# Nanobody design against a ribonuclease P protein

The target is the ribonuclease P protein component from Pseudomonadota.

Target sequence: MSNHFGRHKRLLSASDYRVVFSGASLRAGQNEFLLLARSNNCGHHRLGLAVAKKHVRHATQRNRIKRGAREAFRHLPDSEPGLDIIFLTRPGAAKTSNDVYTRDLPRQLQRLCSKAAVQADTPS

Starting nanobody, numbered sequentially along the chain: QVQLQESGGGLVQAGSSLRLACAATGSTFDIISMGWYRQAPGKQRGMVAIIYKSGFTEYADSVKGRFTISRDNAKNTVYLQMNSLKPEDTATYYCHASTLRKVGGDWEIYGYWGQGTQVTVSS

The predicted pose of the binder on its target:
């Protein structure tokens, strides 16, 4: 129960996604994916997925990417500030390497949280 | 449906500048990014510049410092200022818009393309 990736940790509505796309102040990523994020007031991180069909044409591969991204997020420790994060695919997403989702994505998620902490503490 | 119309292409000498424009019409509310791709004869279409709704930008390494993408949100129009043009920049330039849509309980990105505008840079 406490270890589940529940609905409260997901971006669910169009409005949730639009708020991040319009107001993101943080990004991280590499050739396969982009992370866009903004601080939230939820006390925990939330994840939304946006996988581009033009980058990954086969539905089975898109589902594998979504599962990999969710698994990487599930292992992300809570931190302050809580972030609303969108995972987007890039043209390199057609790669079959599992290291992208098991090694690189967790590193980039942690980097994103570190950037958020610095941004929140940095005077203007 | 999103329709994209490019303008501003042409024939110029190396070292010159051009400004491309792309106007989006139709169902523009769900656009999350717009940008420019280019394709030279015999080559694959490659990214040149992208601007996201939040204001973040991306550039191909080959154009960094020379090209600038900008956006007029009120007009749903993006611009590509191309300075210090080189013969290697010769290509058809295509506008692209990414939209967010919900399909089968999941969010997906769909893209739309313009017809393209020719940029030719002579030495």
């Amino acid at each position: 129960m406490s270890n589940h990736f529940g609905r409260h940790k997901r971006l669910l509505s169009a409005s949730d996604y639009r708020v991040v796309f319009s107001g993101a102040s943080l990004r991280a990523g590499q050739n396969e994916f982009l992370l866009l994020a903004r601080s939230n007031n939820c006390g925990h991180h939330r994840l939304g997925l946006a996988v581009a069909k033009k980058h990954v044409r086969h539905a089975t591969q898109r589902n594998r990417i979504k599962r990999g991204a969710r698994e990487a997020f599930r292992h992300l420790p809570d931190s302050e500030p809580g972030l609303d994060i969108i995972f987007l695919t890039r043209p390199g997403a057609a790669k079959t390497s599992n290291d992208v989702y098991t090694r690189d994505l967790p590193r980039q998620l942690q980097r994103l949280c570190s950037k958020a902490a610095v941004q929140a503490d940095t005077p203007s | 449906q999103v329709q994209l119309q490019e303008s501003g292409g042409g024939l110029v000498q190396a070292g010159s500048s051009l400004r491309l424009a792309c106007a989006a019409t139709g169902s523009t509310f769900d656009i999350i990014s717009m940008g420019w791709y280019r394709q030279a004869p015999g080559k694959q279409r490659g990214m040149v510049a992208i601007i996201y709704k939040s204001g973040f930008t991306e550039y191909a390494d080959s154009v960094k410092g020379r090209f600038t993408i900008s956006r007029d949100n009120a007009k749903n129009t993006v611009y590509l200022q191309m300075n210090s043009l080189k013969p290697e920049d010769t290509a058809t330039y295509y506008c692209h818009a990414s939209t967010l849509r919900k399909v089968g309980g999941d969010w997906e990105i769909y893209g739309y393309w313009g017809q393209g505008t020719q940029v030719t840079v002579s030495s």

Every structure and binding outcome here comes from computational prediction, not from measurement.

## CDR loops along the target's Y17–F21 helix

The first variant is K53T+W107P. The binder's K53, in CDR2, only grazes target F21 and S22, while W107, in CDR3, rests against target S13, A14 and Y17. The pair is predicted to be tolerated, with no real gain, so the starting design remains the baseline. Proline keeps only the Y17 contact, but T53 hydrogen-bonds to the F21 backbone. Elsewhere, binder Y52 reaches target L36 and binder S98 bonds to target K54, so gains may offset losses.

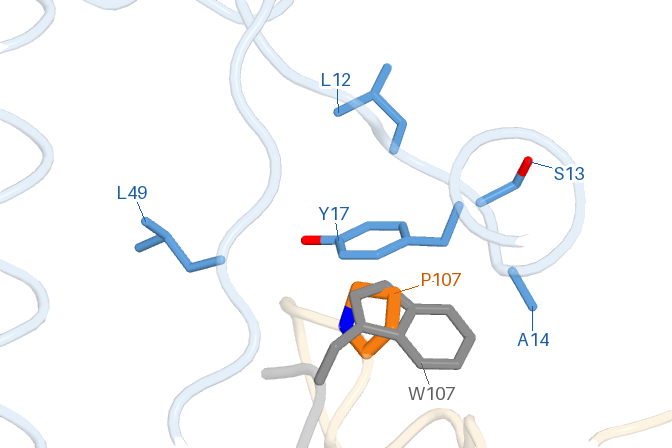
W107P beside target L12, S13, A14 and Y17, with the old side chain gray, the new one orange and target residues blue. Throughout, dashed lines are the polar contacts of just the one model drawn; some don't hold up in repeat predictions, and the text doesn't count them.

F29L+I32T changes CDR1, where F29 lies against target R18 and I32 against target F21. Predicted affinity is higher, and this becomes the baseline. Both smaller side chains keep the same partners, so the contacts do not explain the gain or show which replacement supplies it.

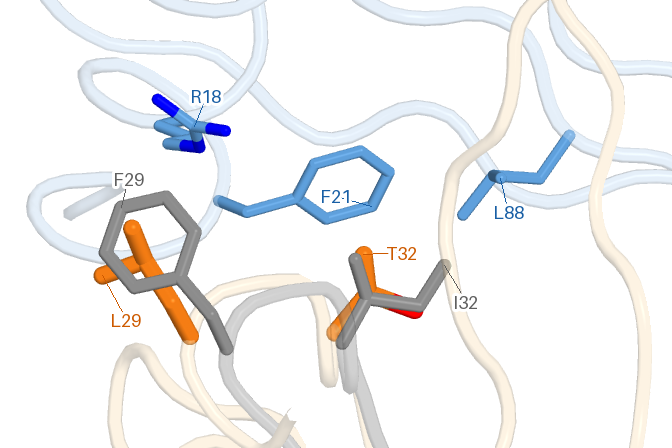
F29L+I32T with target R18, F21 and L88.

## CDR2 and the target's strands

S54R replaces a serine that nestles against target A24 and shares a backbone-to-backbone hydrogen bond with target F21. It is predicted to be severely damaging and is dropped. No reliable bound arrangement emerges, so there are no new contacts to inspect. A long, charged arginine probably cannot fit where the backbones come this close.

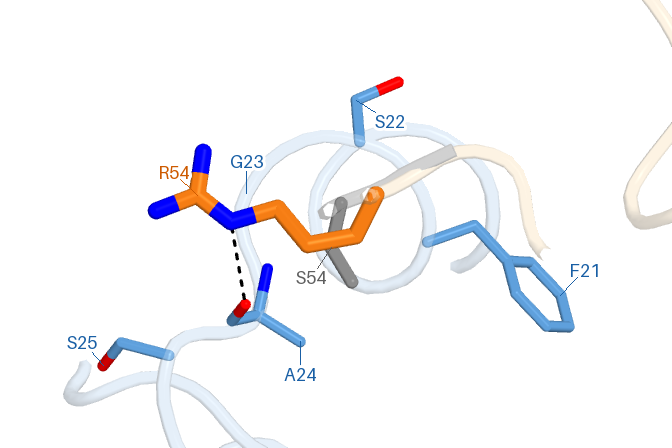
S54R with the target stretch from F21 to S25.

Y52W alters a nearby CDR2 residue that touches target L34. This replacement is predicted to stabilize the complex and joins the baseline. Tryptophan reaches target L34, L36 and L88, all on strands. Its larger ring likely covers this hydrophobic patch more fully than tyrosine does.

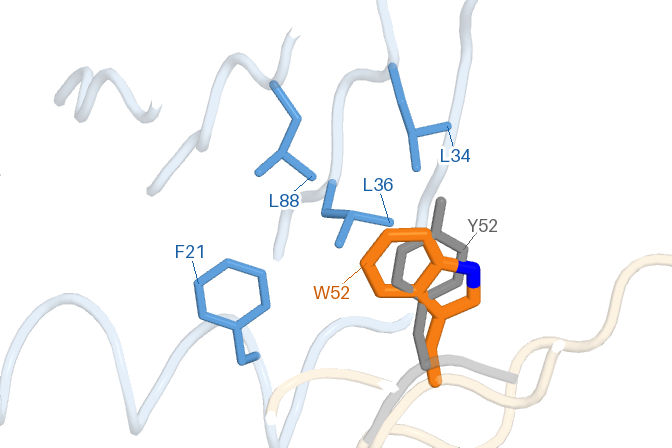
Y52W among target F21, L34, L36 and L88.

## The target's R18 and K54

In CDR1, D30N removes the charge from a residue that forms a salt bridge with target R18. The variant ranks about the same, and D30 stays. Asparagine still hydrogen-bonds to R18, although binder L100 loses touch with target F21. A neutral polar partner appears sufficient for this arginine.

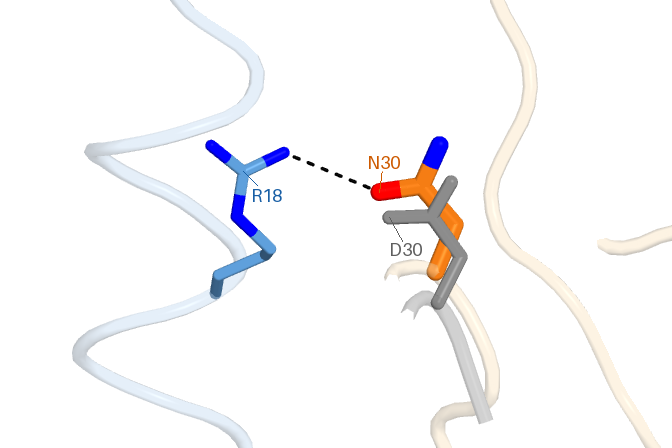
D30N next to target R18.

G111E adds a side chain at a CDR3 position that has no consistent contact with the target. It is predicted to weaken binding, and glycine is retained. Glutamate does lie against target K54 and form a salt bridge with it, so the contacts leave the loss unexplained. Possibly the pairing fails to repay the cost of ordering and partly dehydrating two flexible, charged side chains.

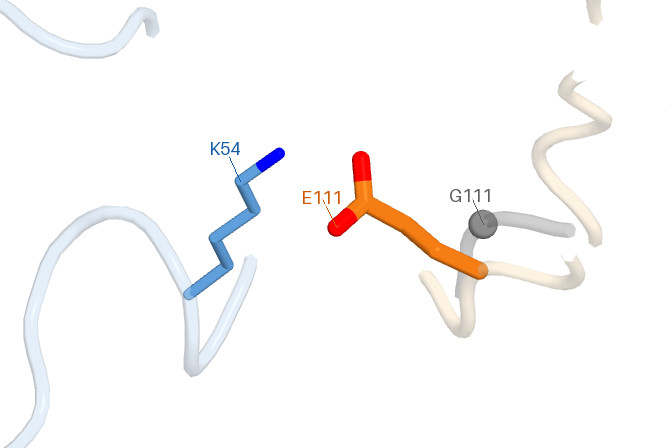
G111E next to target K54.

## Where CDR3 and CDR2 meet the helix

W107F+I109T makes two replacements in CDR3. W107 contacts target S13, A14 and Y17 and hydrogen-bonds to the target's L12 backbone, while I109 sits against target A50, A52 and L88. The combination is predicted to be advantageous and is carried forward. F107 gives up the hydrogen bond but fits against L12, S13, A14 and Y17, whereas T109 only brushes the target's A50–K53 stretch and L88. The smaller ring may seat better, though the two effects cannot be separated.

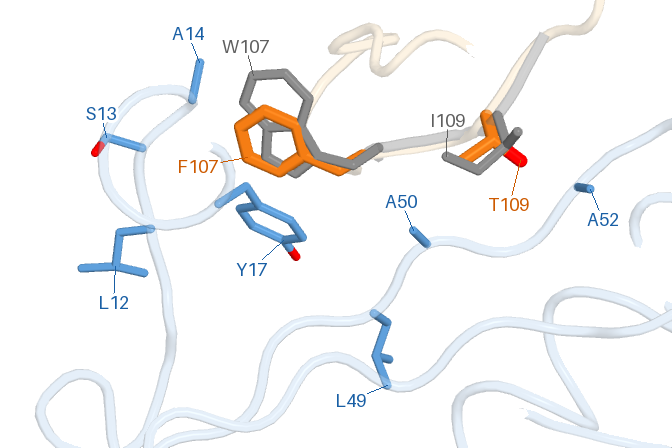
W107F+I109T with target L12, S13, A14, Y17, A50 and A52.

K53Q changes the CDR2 lysine, which in this baseline leans on target S22. Predicted affinity is essentially unchanged, so the lysine remains. Glutamine makes only glancing contact with target F21 and S22. Together with the earlier threonine variant, this suggests that the position has little need for a positive charge.

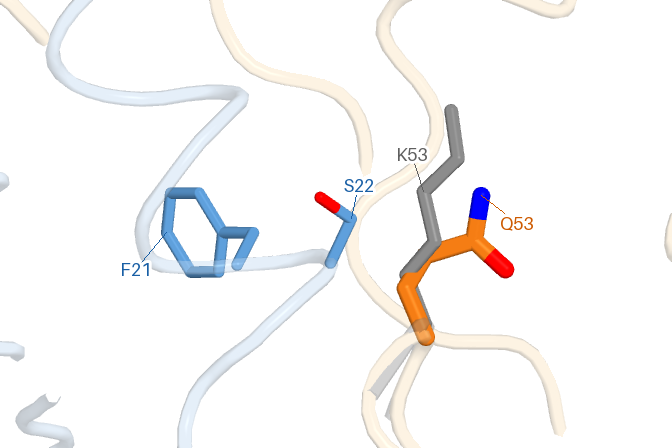
K53Q near target F21 and S22.

Next comes L100I+Y110P+G111D, all in CDR3. L100 touches target Y17, while neither Y110 nor G111 has a lasting partner. This variant ranks higher and becomes the baseline. I100 spans target Y17 and F21, D111 forms a salt bridge with target K54, and P110 still has no regular contact. Binder K102 and E108 also gain hydrogen bonds to the backbones of target L12 and K53, respectively.

Proline may steady the loop in a favorable shape, but no single replacement can take the credit. Glutamate at 111 made the same salt bridge and ranked lower, so that pairing alone is an unlikely explanation.

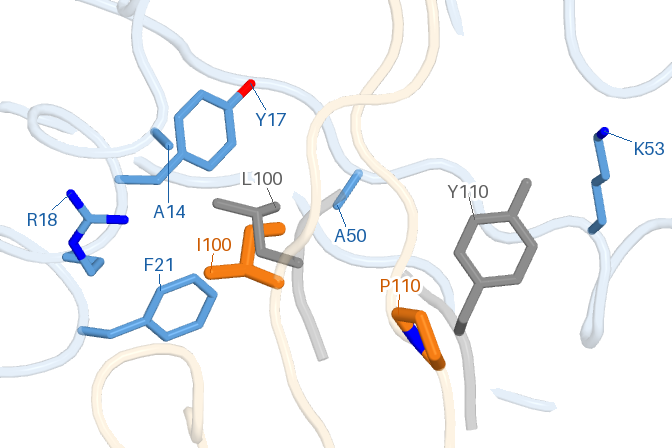
L100I+Y110P with target A14, Y17, R18, F21, A50 and K53.

F107L exchanges a ring that now contacts target L12, S13, A14, Y17 and A50 for a branched side chain. It is predicted to destabilize the complex, and F107 is kept. Leucine holds on to Y17 and A50 only. Binder E108 loses its bond to the target's K53 backbone, and new contacts from binder K53 to target S22 and binder K102 to target A14 do not compensate.

In this loop, the ring seems to fill the space toward L12–A14 better. Proline was tolerated here earlier, but alongside another replacement and in a different CDR3, so the preference may depend on context.

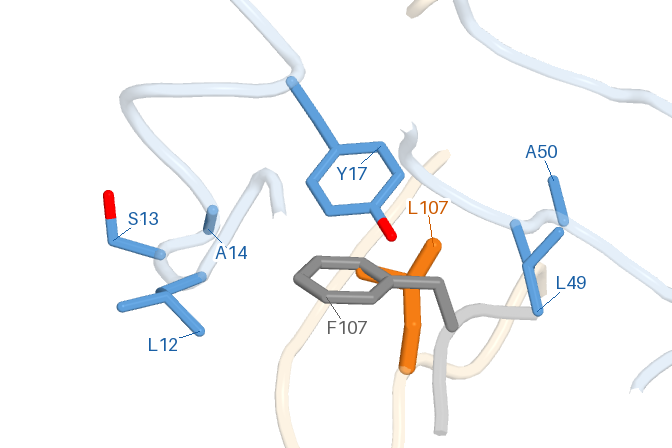
F107L with target L12, S13, A14, Y17 and A50.

## The target's A24–R27 stretch and neighboring F21

T32V+F56G pairs a change in CDR1 with one in CDR2. T32 touches target F21, and F56 lies across target A24, S25, L26, R27 and L36. Predicted affinity is lower, and neither replacement is kept. Valine preserves the F21 contact, but glycine hardly reaches even R27. Binder S54 gains a hydrogen bond to the target's A24 backbone. The missing ring is the likelier cause of the loss, though this variant does not isolate it.

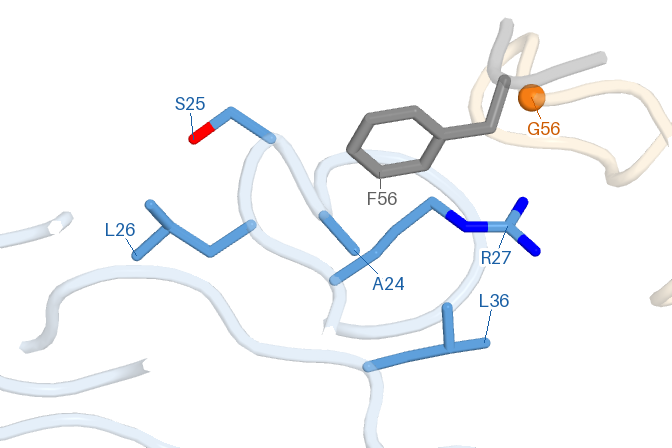
F56G with target A24, S25, L26, R27 and L36.

S54G+F56Y changes that same broadly contacting phenylalanine along with the serine beside target F21 and A24. The variant ranks lower, leaving the baseline unchanged. G54 keeps the backbone bond to F21 but loses A24. Y56 touches and hydrogen-bonds to target R27, yet loses the ring's other partners, and binder T57's backbone bond to R27 disappears. Either the added hydroxyl or the more flexible glycine could be shifting the loop.

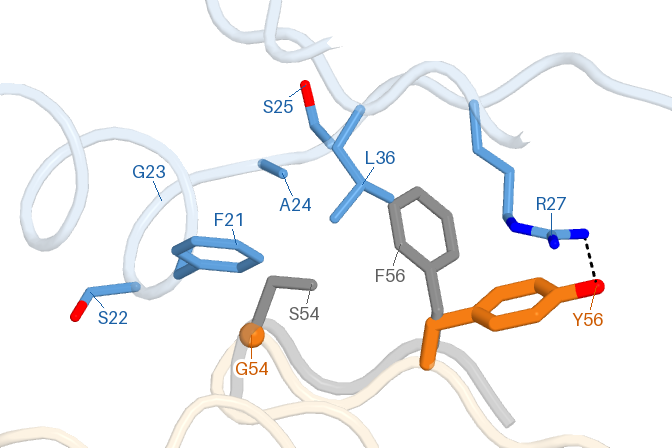
S54G+F56Y with target F21, A24, S25, R27 and L36.

I100Y places an aromatic ring where CDR3's isoleucine contacts target Y17 and F21. It is predicted to weaken binding sharply and is discarded. Tyrosine retains only F21, and the disruption spreads: binder D30 loses its salt bridge to target R18, binder W52 loses target F21, and binder F107 loses target L12. With all three CDRs affected, the bulky ring probably nudges the nanobody away from the helix.

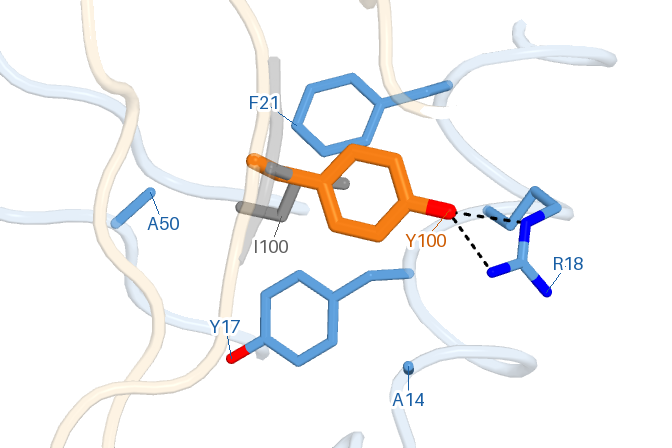
I100Y with target A14, Y17, R18, F21 and A50.

T32I restores the original CDR1 residue in place of the threonine touching target F21. The reversal is predicted to strengthen binding and enters the baseline. Isoleucine keeps that contact, and binder K53 now settles against target F21 and S22. A larger nonpolar side chain plausibly suits the F21 ring better. The earlier gain from F29L+I32T may therefore have come from L29, although the surrounding design has since changed.

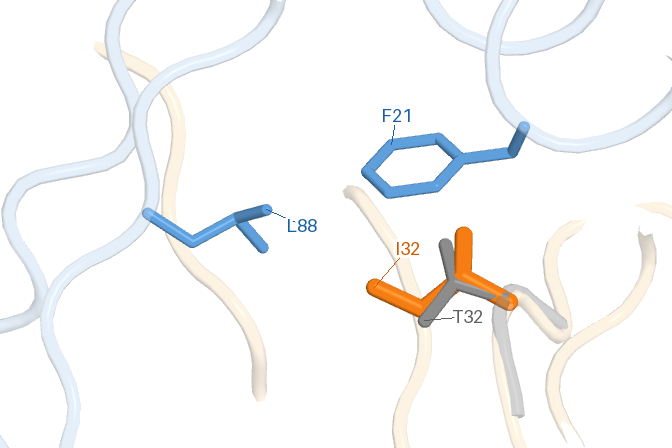
T32I with target F21 and L88.

F56V, on its own, shrinks the CDR2 side chain that covers target A24–R27 and L36. Predicted affinity is much lower, so F56 stays. Valine reaches only R27. Binder E58 gains contact and a salt bridge with R27, and binder S54 bonds to the target's A24 backbone, but these polar additions apparently cannot replace the ring's broad coverage.

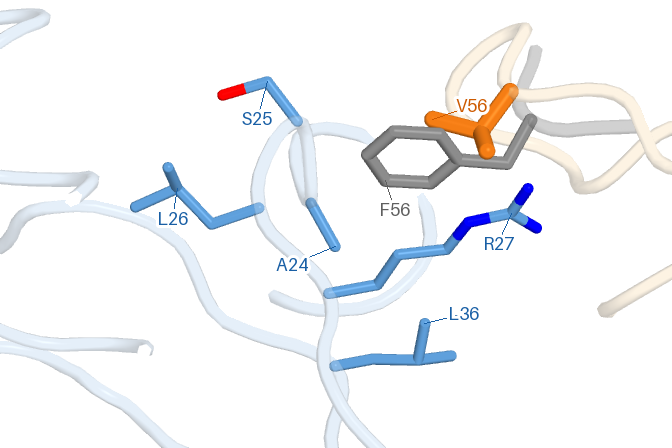
F56V with target A24, S25, L26, R27 and L36.

## The whole interface

The best design carries F29L+Y52W+L100I+W107F+I109T+Y110P+G111D. It ranks far higher than the start, and its interface is predicted with confidence.

Final nanobody: QVQLQESGGGLVQAGSSLRLACAATGSTLDIISMGWYRQAPGKQRGMVAIIWKSGFTEYADSVKGRFTISRDNAKNTVYLQMNSLKPEDTATYYCHASTIRKVGGDFETPDYWGQGTQVTVSS

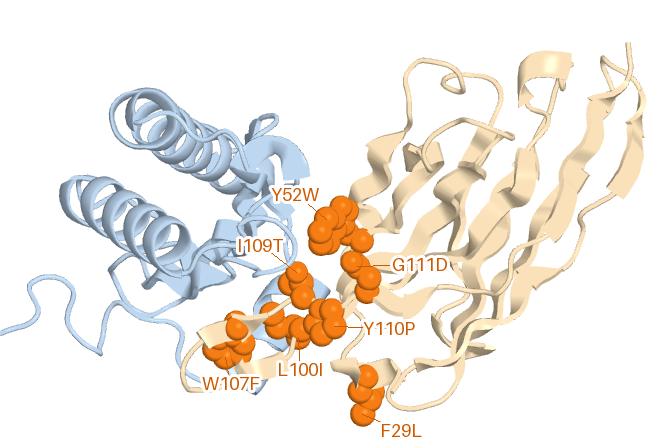
The final complex, with the target pale blue, the binder pale orange and side chains that differ from the start shown as orange spheres.

The predictions favor well-fitted hydrophobic side chains at the center of this interface. The target's strands suit tryptophan at binder position 52, over L34 and L36, and phenylalanine at 56, across A24–R27 and L36. Its helix suits aliphatic residues, with binder I32 against F21 and binder I100 against Y17 and F21. Phenylalanine at binder position 107 covers the neighboring L12–A14 surface, and position 54 is best left as a small serine.

Around that core, binder D30, E58, D106 and D111 pair with target R18, R90, K66 and K54, respectively, while binder T57, K102, E108 and T109 add hydrogen bonds. Charge appears negotiable at binder positions 30 and 53, and an extra salt bridge does not guarantee higher predicted affinity. The predictions argue most strongly against a bulky residue at 54, tyrosine at 100, and giving up the ring at 56.